Reshaping a nanobody against an archaeal phosphodiesterase

The target, a YfcE family phosphodiesterase from Archaea: MNILLLSDIHSNTYTLLTRLPKIVSENDINLCLISGDLTNFAPIRAFQKTMNLVCQILEDRPIVWVPGNCDPRESLEIEKIECAINAHGRIVKVEEFKIFGIGGSLKGPFETNIEFTEEEFNKIISENLTEDFDILLLHEPPYMTKVDTVYDKHVGSKTIRALIEEKKPKLVACGHIHESKGIDYIGESIIINPGPFKLGHYVIVSLMDAEVKVVKNV

The starting binder, a nanobody of 119 residues: QVQLVESGGGLVQAGGSLRLSCAASGYTFGINAMGWYRQAPGKERELVAGINLVKGSTYYADSVKGRFTISRDNAKNTVYLQMNSLKPEDTAVYYCAASDNGATYTSYWGQGTQVTVSS

Modelled complex:
Amino acid sequence: MNILLLSDIHSNTYTLLTRLPKIVSENDINLCLISGDLTNFAPIRAFQKTMNLVCQILEDRPIVWVPGNCDPRESLEIEKIECAINAHGRIVKVEEFKIFGIGGSLKGPFETNIEFTEEEFNKIISENLTEDFDILLLHEPPYMTKVDTVYDKHVGSKTIRALIEEKKPKLVACGHIHESKGIDYIGESIIINPGPFKLGHYVIVSLMDAEVKVVKNV
Amino acid sequence: QVQLVESGGGLVQAGGSLRLSCAASGYTFGINAMGWYRQAPGKERELVAGINLVKGSTYYADSVKGRFTISRDNAKNTVYLQMNSLKPEDTAVYYCAASDNGATYTSYWGQGTQVTVSS
């Protein structure tokens, strides 16, 4: 299964229209994961329109997303938009793979729409995670990785890191920290921040059995 | 590709005022927050004031509440920091910062402007 990892589009529909069709036509994409911040403080109708554009470009390919902190808060409650399924606080099954997602971010210096405390992250997990899963879809990165660094300081979630250490998903996709696009590991779990798609960044991975391989990192 | 240019720093007596300006230019699409950090000699850089450019909400560090006011001119892609009742402890290099994700401090930095408050 070839999985396209996108994050942090921030309402840049120009990049969606000019770049995403070529990515899809040149690569054998079976699933698209969106690690939040599809929009830049847009209202829910604009969020839905932007997601519909992604659905049109990807056609029949499954799309699974979580909201980011800059997305409208109403998106937390929407289970799907056209073909695109919200994994926030849900297990979403695509073929034999199970995806659990957690949207939003920790509180930063600037007020945003969807922010949680570590305790709130823990409540989302304890109330909603009812079975094992293969893929963890995030916006907020896990603490103490290459992908949670701001000013040489780690700002990721300790609760999310602890979840990964306990459940050992095969793949963890996140976003949020634009300057920290990259790839890291927690144990055998691969942790990927594909970087902001608003600047044309993306990652393609191959997930076969228990193995994840990076096919493309742009 | 985004450039932030600070101005308005200088030397001022305690109790005085200064107004800092930060103009953003270049590819500013998606900048959703701007703010001011400061760094005194031997200290870590700290966030002083911030503004969400979409929602208009503001943030202030406790040490400056009631004395400093952040404001913006969206037409010029510029934010201002009005600094009143200045104290020697406010002496630092002040850096403009911009964020394009709303939760991190730094997608972009200015070069800094020195503020010196004499007693």
């Amino acid at each position: 299964m070839n999985i396209l990892l996108l994050s942090d589009i921030h309402s840049n529909t120009y990049t969606l229209l000019t770049r995403l069709p070529k990515i899809v036509s040149e690569n054998d994409i079976n699933l698209c994961l969106i690690s939040g911040d599809l929009t830049n403080f847009a209202p829910i109708r604009a969020f839905q329109k932007t997601m519909n554009l992604v659905c049109q470009i990807l056609e029949d390919r499954p799309i699974v997303w979580v909201p980011g902190n800059c997305d409208p808060r109403e998106s937390l409650e929407i289970e799907k938009i056209e073909c695109a399924i919200n994994a926030h606080g849900r297990i979403v099954k695509v073929e034999e793979f199970k995806i659990f997602g957690i949207g939003g971010s920790l509180k930063g210096p600037f007020e945003t729409n969807i922010e949680f405390t570590e305790e709130e992250f823990n409540k989302i997990i304890s109330e909603n995670l009812t079975e094992d899963f293969d893929i963890l879809l995030l916006h907020e990165p896990p603490y103490m990785t290459k992908v949670d660094t701001v000013y040489d300081k780690h700002v990721g979630s300790k609760t999310i890191r602890a979840l990964i250490e306990e459940k050992k998903p095969k793949l963890v996709a996140c976003g949020h920290i634009h300057e920290s696009k990259g790839i890291d590991y927690i144990g055998e779990s691969i942790i990927i921040n594909p970087g902001p798609f608003k600047l044309g960044h993306y990652v393609i991975v191959s997930l076969m059995d228990a193995e994840v391989k990076v096919v493309k990192n742009v | 590709q985004v450039q932030l240019v600070e101005s308005g720093g200088g030397l001022v007596q305690a109790g005085g005022s200064l107004r800092l300006s930060c103009a953003a230019s270049g590819y500013t699409f998606g900048i959703n927050a701007m703010g001011w950090y400061r760094q005194a000699p031997g200290k870590e850089r700290e966030l002083v004031a911030g503004i969400n450019l979409v929602k208009g909400s503001t943030y202030y560090a406790d040490s400056v509440k009631g004395r400093f006011t952040i404001s913006r001119d969206n037409a010029k892609n510029t934010v201002y920091l009005q600094m009143n009742s200045l104290k020697p402890e406010d002496t630092a290099v002040y850096y403009c910062a911009a964020s394009d994700n709303g939760a991190t401090y730094t997608s972009y930095w200015g070069q800094g402007t020195q503020v010196t408050v004499s007693s």

The site lay among the target's loops. It included Asn40 and Phe41, Asn69 and Cys70, the stretch from Lys107 to Glu115, Val150 and Tyr151, and His176 to Glu179, along with His10, Lys153 and Lys198. The nanobody met it with its three variable loops, CDR1 to CDR3, and part of its framework. Residues are numbered sequentially along each chain, not by an antibody scheme.

All structures and binding outcomes here were predicted by a model, and none was measured. Each mutant was built on the best design so far, the incumbent, and compared with it.

Mutant 1 put tryptophan in place of Phe29 in CDR1 and alanine in place of Gly50 in CDR2. Phe29 had rested on target Asn12, while Gly50 grazed target Phe110. Upon these swaps, the complex was predicted to form about as readily, so neither was kept. Trp29 also reached target Ser11 and Lys198, and Ala50 settled against Phe110, but the extra contact brought no net benefit.

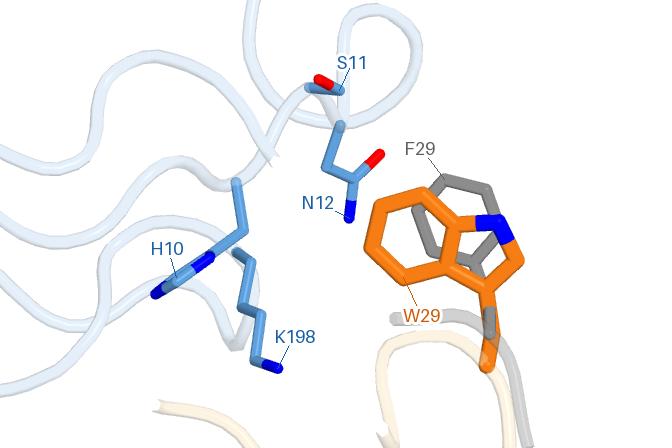
Tryptophan (orange) in place of Phe29 (gray), with target His10, Ser11, Asn12 and Lys198 (blue). Throughout, dashed lines are the polar contacts of just the one model drawn; the text goes by what most predictions agree on, which may be fewer bonds.

Mutant 2 put isoleucine in place of Lys55 in CDR2, which had lain against target Phe41 and formed a salt bridge with target Glu111. The nanobody was expected to bind about as well, and the incumbent stayed. Ile55 only brushed Phe41, which suggested that the lysine's contacts added little overall.

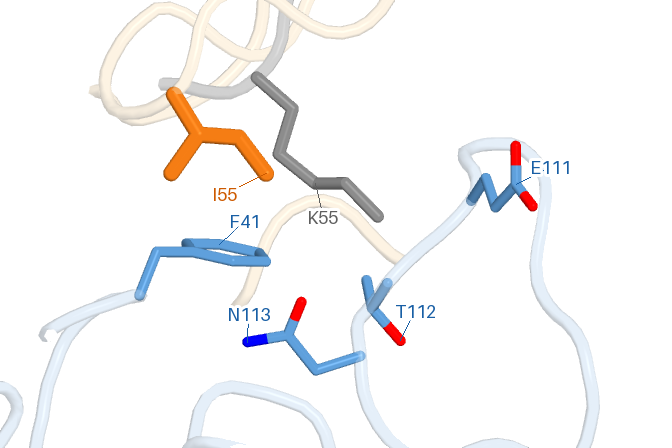
Isoleucine in place of Lys55, with target Phe41, Glu111 and Asn113.

Mutant 3 put glycine in place of Asp100 in CDR3. The aspartate had hydrogen-bonded to target His10, His178 and Lys198, and paired its charge with that lysine. Put simply, the modelled binder stuck more tightly, and this mutant became the incumbent. Gly100 held no consistent contact, so the contacts did not explain the gain. Glycine may have let the loop adopt a more comfortable shape.

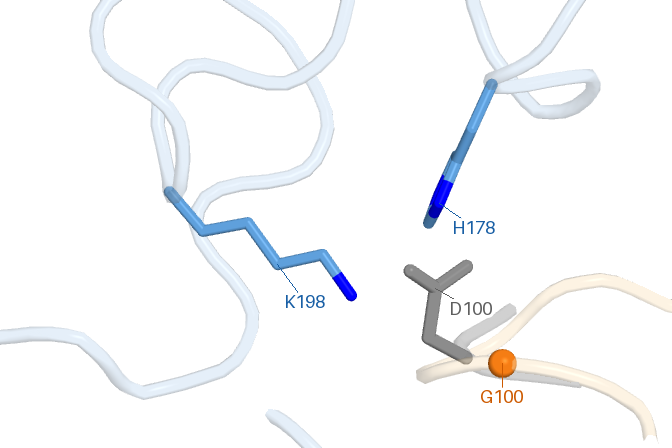
Glycine in place of Asp100, with target His178 and Lys198.

Mutant 4 put arginine in place of Tyr59 in CDR2 and leucine in place of Tyr105 in CDR3. Tyr59 had skimmed target Pro109, while Tyr105 lay against target Val150, Val155 and Ile177 and hydrogen-bonded to the Val155 backbone. Predicted binding improved, and both swaps were carried forward. The nanobody shifted, bringing Leu105 onto target Pro109 and Phe110. Arg59 lay along target Phe110 and Glu111, hydrogen-bonded to the backbone of Gly108 and Phe110, and formed a salt bridge with Glu115. A firmer hold on this loop probably helped, though neither swap could be credited alone.

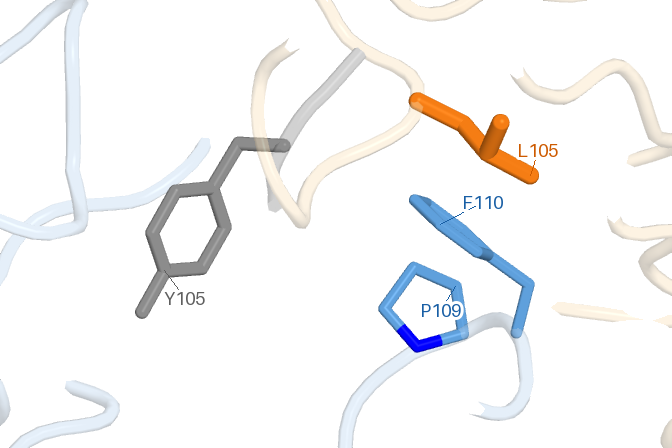
Leucine in place of Tyr105, with target Pro109 and Phe110 and the old binder laid onto the new pose.

Mutant 5 put tyrosine back in place of Arg59, and isoleucine in place of Thr104 in CDR3. Arg59 had made the network just described, and Thr104 had touched target Val150 and hydrogen-bonded to target Glu179. The model suggested that the pair greatly hindered recognition, and it was dropped. The nanobody shifted again, with Tyr59 against target Pro109 and Phe110, and Ile104 against Val150. Both positions had lost their polar bonds, and either loss could have been responsible.

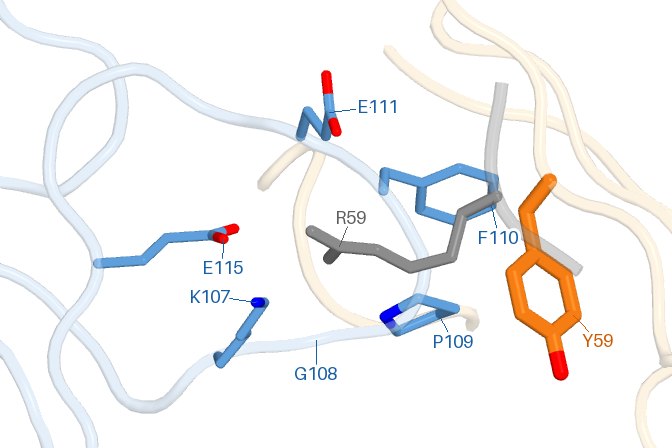
Tyrosine in place of Arg59, with target Lys107 to Glu111 and Glu115.

Mutant 6 put leucine in place of Arg59, the partner of target Glu115, and glutamine in place of Gly100, which had grazed target Lys198. The complex was predicted to form far less readily, and the incumbent stood. The model could not place this mutant reliably. Losing arginine's bonds, glycine's flexibility or both may have been the cause.

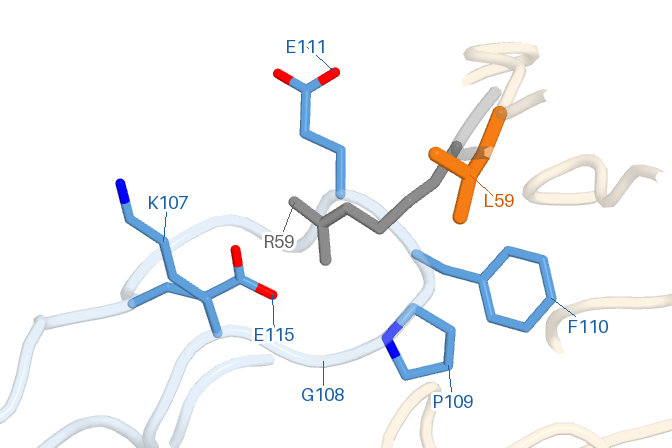
Leucine in place of Arg59, with target Gly108, Phe110, Glu111 and Glu115.

Mutant 7 put threonine in place of Lys55 and arginine in place of Ser107 in CDR3. The lysine had leaned on target Phe41 and hydrogen-bonded to target Asn113, while the serine hardly reached target Glu179. The binder was expected to bind much as before, so neither swap was adopted. Thr55 still met Phe41 and Arg107 found no lasting partner, suggesting that both positions were tolerant.

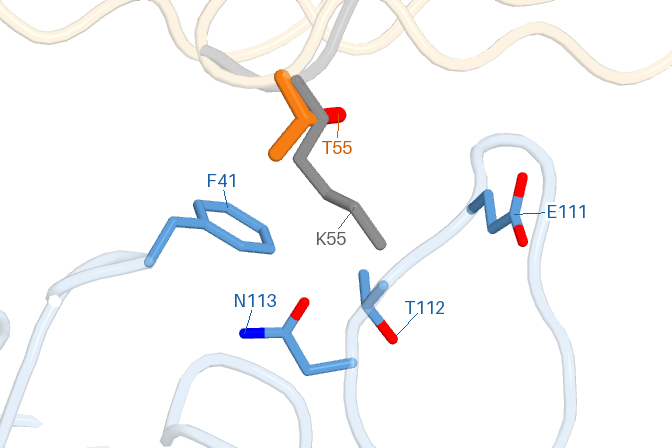
Threonine in place of Lys55, with target Phe41, Glu111 and Asn113.

Mutant 8 put isoleucine in place of Ala103 in CDR3, which had lightly touched target Asn69, Pro109, Phe110 and His176. In short, the modelled binder stuck less tightly, and alanine stayed. Ile103 pressed on target Cys70 and His176, while binder Asn52 came away from target Phe41. The branched side chain was probably too bulky for this enclosed spot.

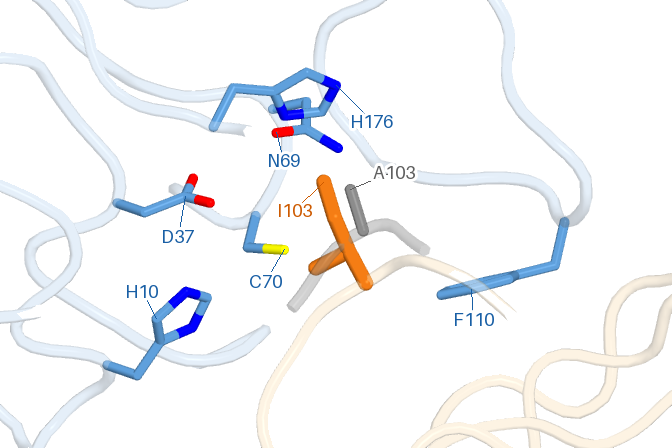
Isoleucine in place of Ala103, with target Asn69, Cys70, Phe110 and His176.

Mutant 9 put tyrosine in place of Ser107, which had sat just within reach of target Glu179. Predicted binding was essentially unchanged, as was the incumbent. Tyr107 also merely grazed Glu179, consistent with a position at the rim. Binder Asn52 again left Phe41, so that loss alone was unlikely to explain the previous result.

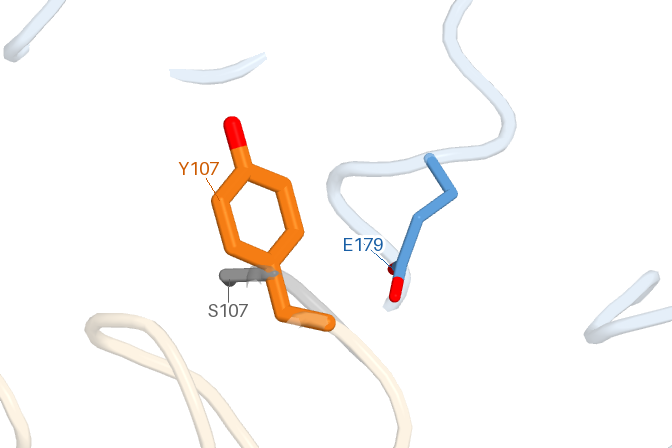
Tyrosine in place of Ser107, with target Glu179.

Mutant 10 put arginine in place of Gly102 in CDR3, which had brushed target Phe110, His178 and Lys198. The model suggested that the swap hindered recognition, and it was discarded. Arg102 lay against target His10 and Cys70 and hydrogen-bonded to target Asn40, but brought its positive charge close to Lys198. Repulsion or crowding may have outweighed the new contacts.

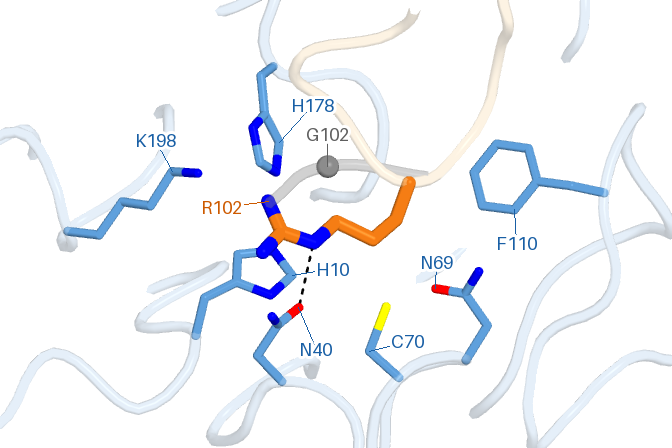
Arginine in place of Gly102, with target His10, Asn40, Cys70 and Lys198.

Mutant 11 put tryptophan in place of Val54 in CDR2, which had rested on target Phe41. Upon this swap, the complex was predicted to form more readily, making it the new incumbent. Trp54 kept the same partner, and its broad aromatic face probably covered the phenyl ring better. Elsewhere, binder Asn52 left Phe41, and the backbone of binder Gly102 gained a hydrogen bond to target Asn69.

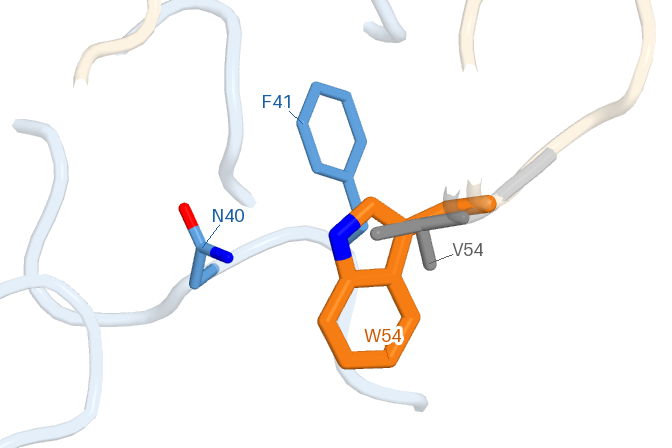
Tryptophan in place of Val54, with target Asn40 and Phe41.

Mutant 12 put arginine in place of Ala103, which by then sat against target His176. The nanobody was expected to bind far worse, and the swap was rejected. No trustworthy arrangement of the complex emerged. Together with the isoleucine result, this suggested room for only a small side chain.

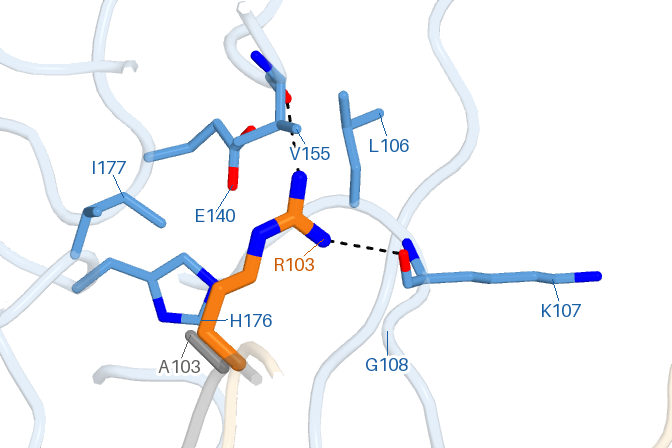
Arginine in place of Ala103, with target Lys107, Glu140, Val155, His176 and Ile177.

Mutant 13 put tyrosine in place of Asn101 in CDR3, which had leaned on target His178. Put plainly, the modelled binder stuck far less tightly, and asparagine stayed. Tyr101 contacted target His10, Asn40 and Lys198, but binder Gly100 and Gly102 lost their backbone hydrogen bonds to target Lys198 and Asn69. The large ring seemed to have unseated its neighbours.

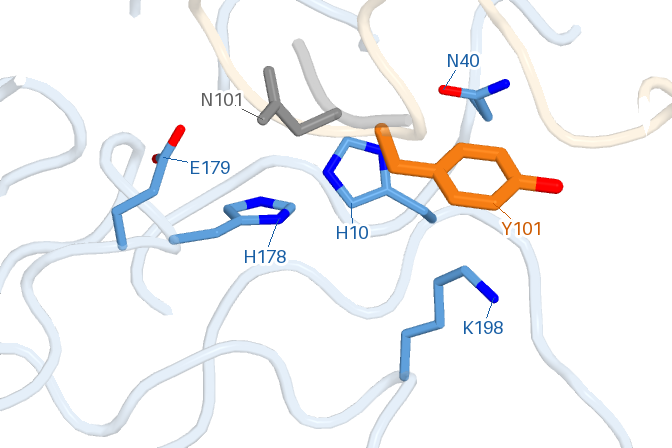
Tyrosine in place of Asn101, with target His10, Asn40, His178 and Lys198.

Mutant 14 put leucine in place of Arg59 and valine in place of Thr104, residues whose target partners had included Glu115 and Glu179, respectively. Predicted binding was sharply reduced, and the incumbent held. The placement was too uncertain for contacts to be read. Neither new side chain could form hydrogen bonds, a plausible cause, but their effects could not be separated.

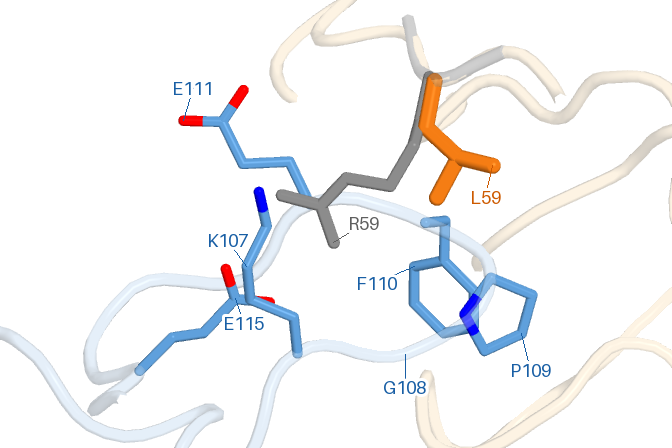
Leucine in place of Arg59, laid onto the earlier design's pose, with target Lys107 to Glu111 and Glu115.

Mutant 15 put arginine in place of Ala33 in CDR1, which had nestled against target Phe110. The model suggested that this severely hindered recognition, so alanine was retained. It gave no dependable structure, but a long, charged side chain probably could not fit where a methyl group had met the ring.

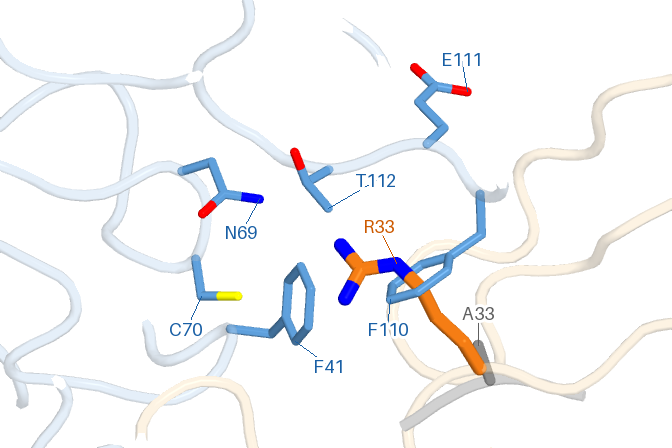
Arginine in place of Ala33, laid onto the earlier design's pose, with target Phe41, Asn69, Cys70 and Phe110.

Mutant 16 put leucine in place of Gly102, whose backbone had hydrogen-bonded to target Asn69. The complex was predicted to form far less readily, and glycine stayed. The model found no convincing way to seat the binder. Since uncharged leucine and charged arginine both fared poorly here, size or backbone freedom seemed a better explanation than charge alone.

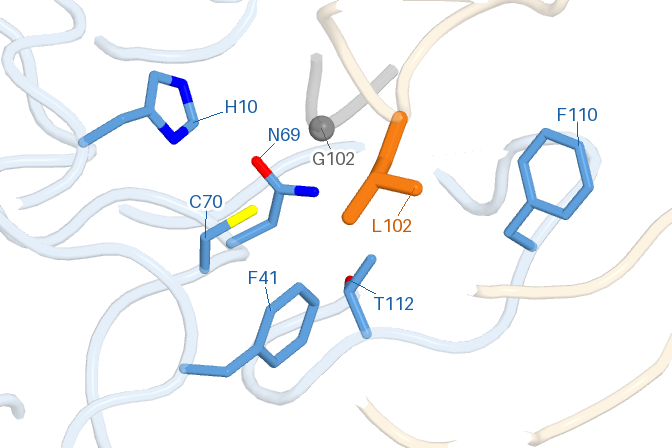
Leucine in place of Gly102, with target His10, Phe41, Asn69, Cys70 and Phe110.

The best design overall was mutant 11, carrying Trp54, Arg59, Gly100 and Leu105. It was predicted to bind far better than the starting nanobody, with moderate confidence in the modelled interface.

Its sequence: QVQLVESGGGLVQAGGSLRLSCAASGYTFGINAMGWYRQAPGKERELVAGINLWKGSTRYADSVKGRFTISRDNAKNTVYLQMNSLKPEDTAVYYCAASGNGATLTSYWGQGTQVTVSS

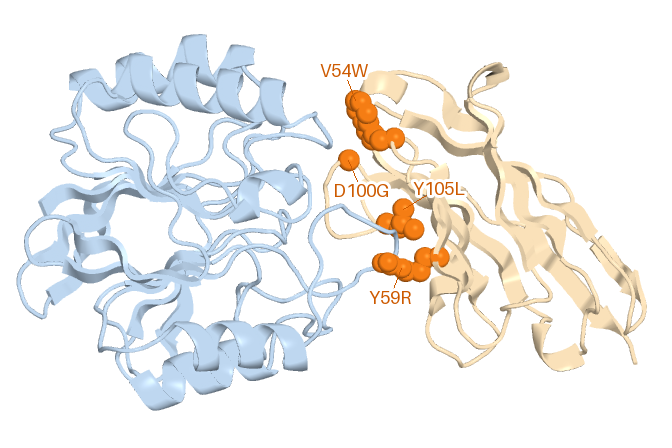
The whole final complex, with the target pale blue, the binder pale orange and side chains that differ from the start as orange spheres.

The predictions favored a binder that covered the target's nonpolar loop residues, with tryptophan at binder position 54 on Phe41, and binder Ala33, Leu47 and Leu105 around Pro109 and Phe110. They also favored polar anchors, with binder Arg59 reaching the target's backbone and Glu115, and binder Thr104 reaching Glu179. Every mutant that gave up either fared far worse, although none changed one alone.

In CDR3, the predictions favored a compact, flexible run of Gly100, Asn101, Gly102 and Ala103, whose backbone bonded to target Lys198 and Asn69. Binder positions 55 and 107 accepted the swaps tried without benefiting from them. The changes to avoid were arginine at 33, stripping the polar bonds from 59 and 104, and bulky side chains at 101 to 103, even where they made new contacts.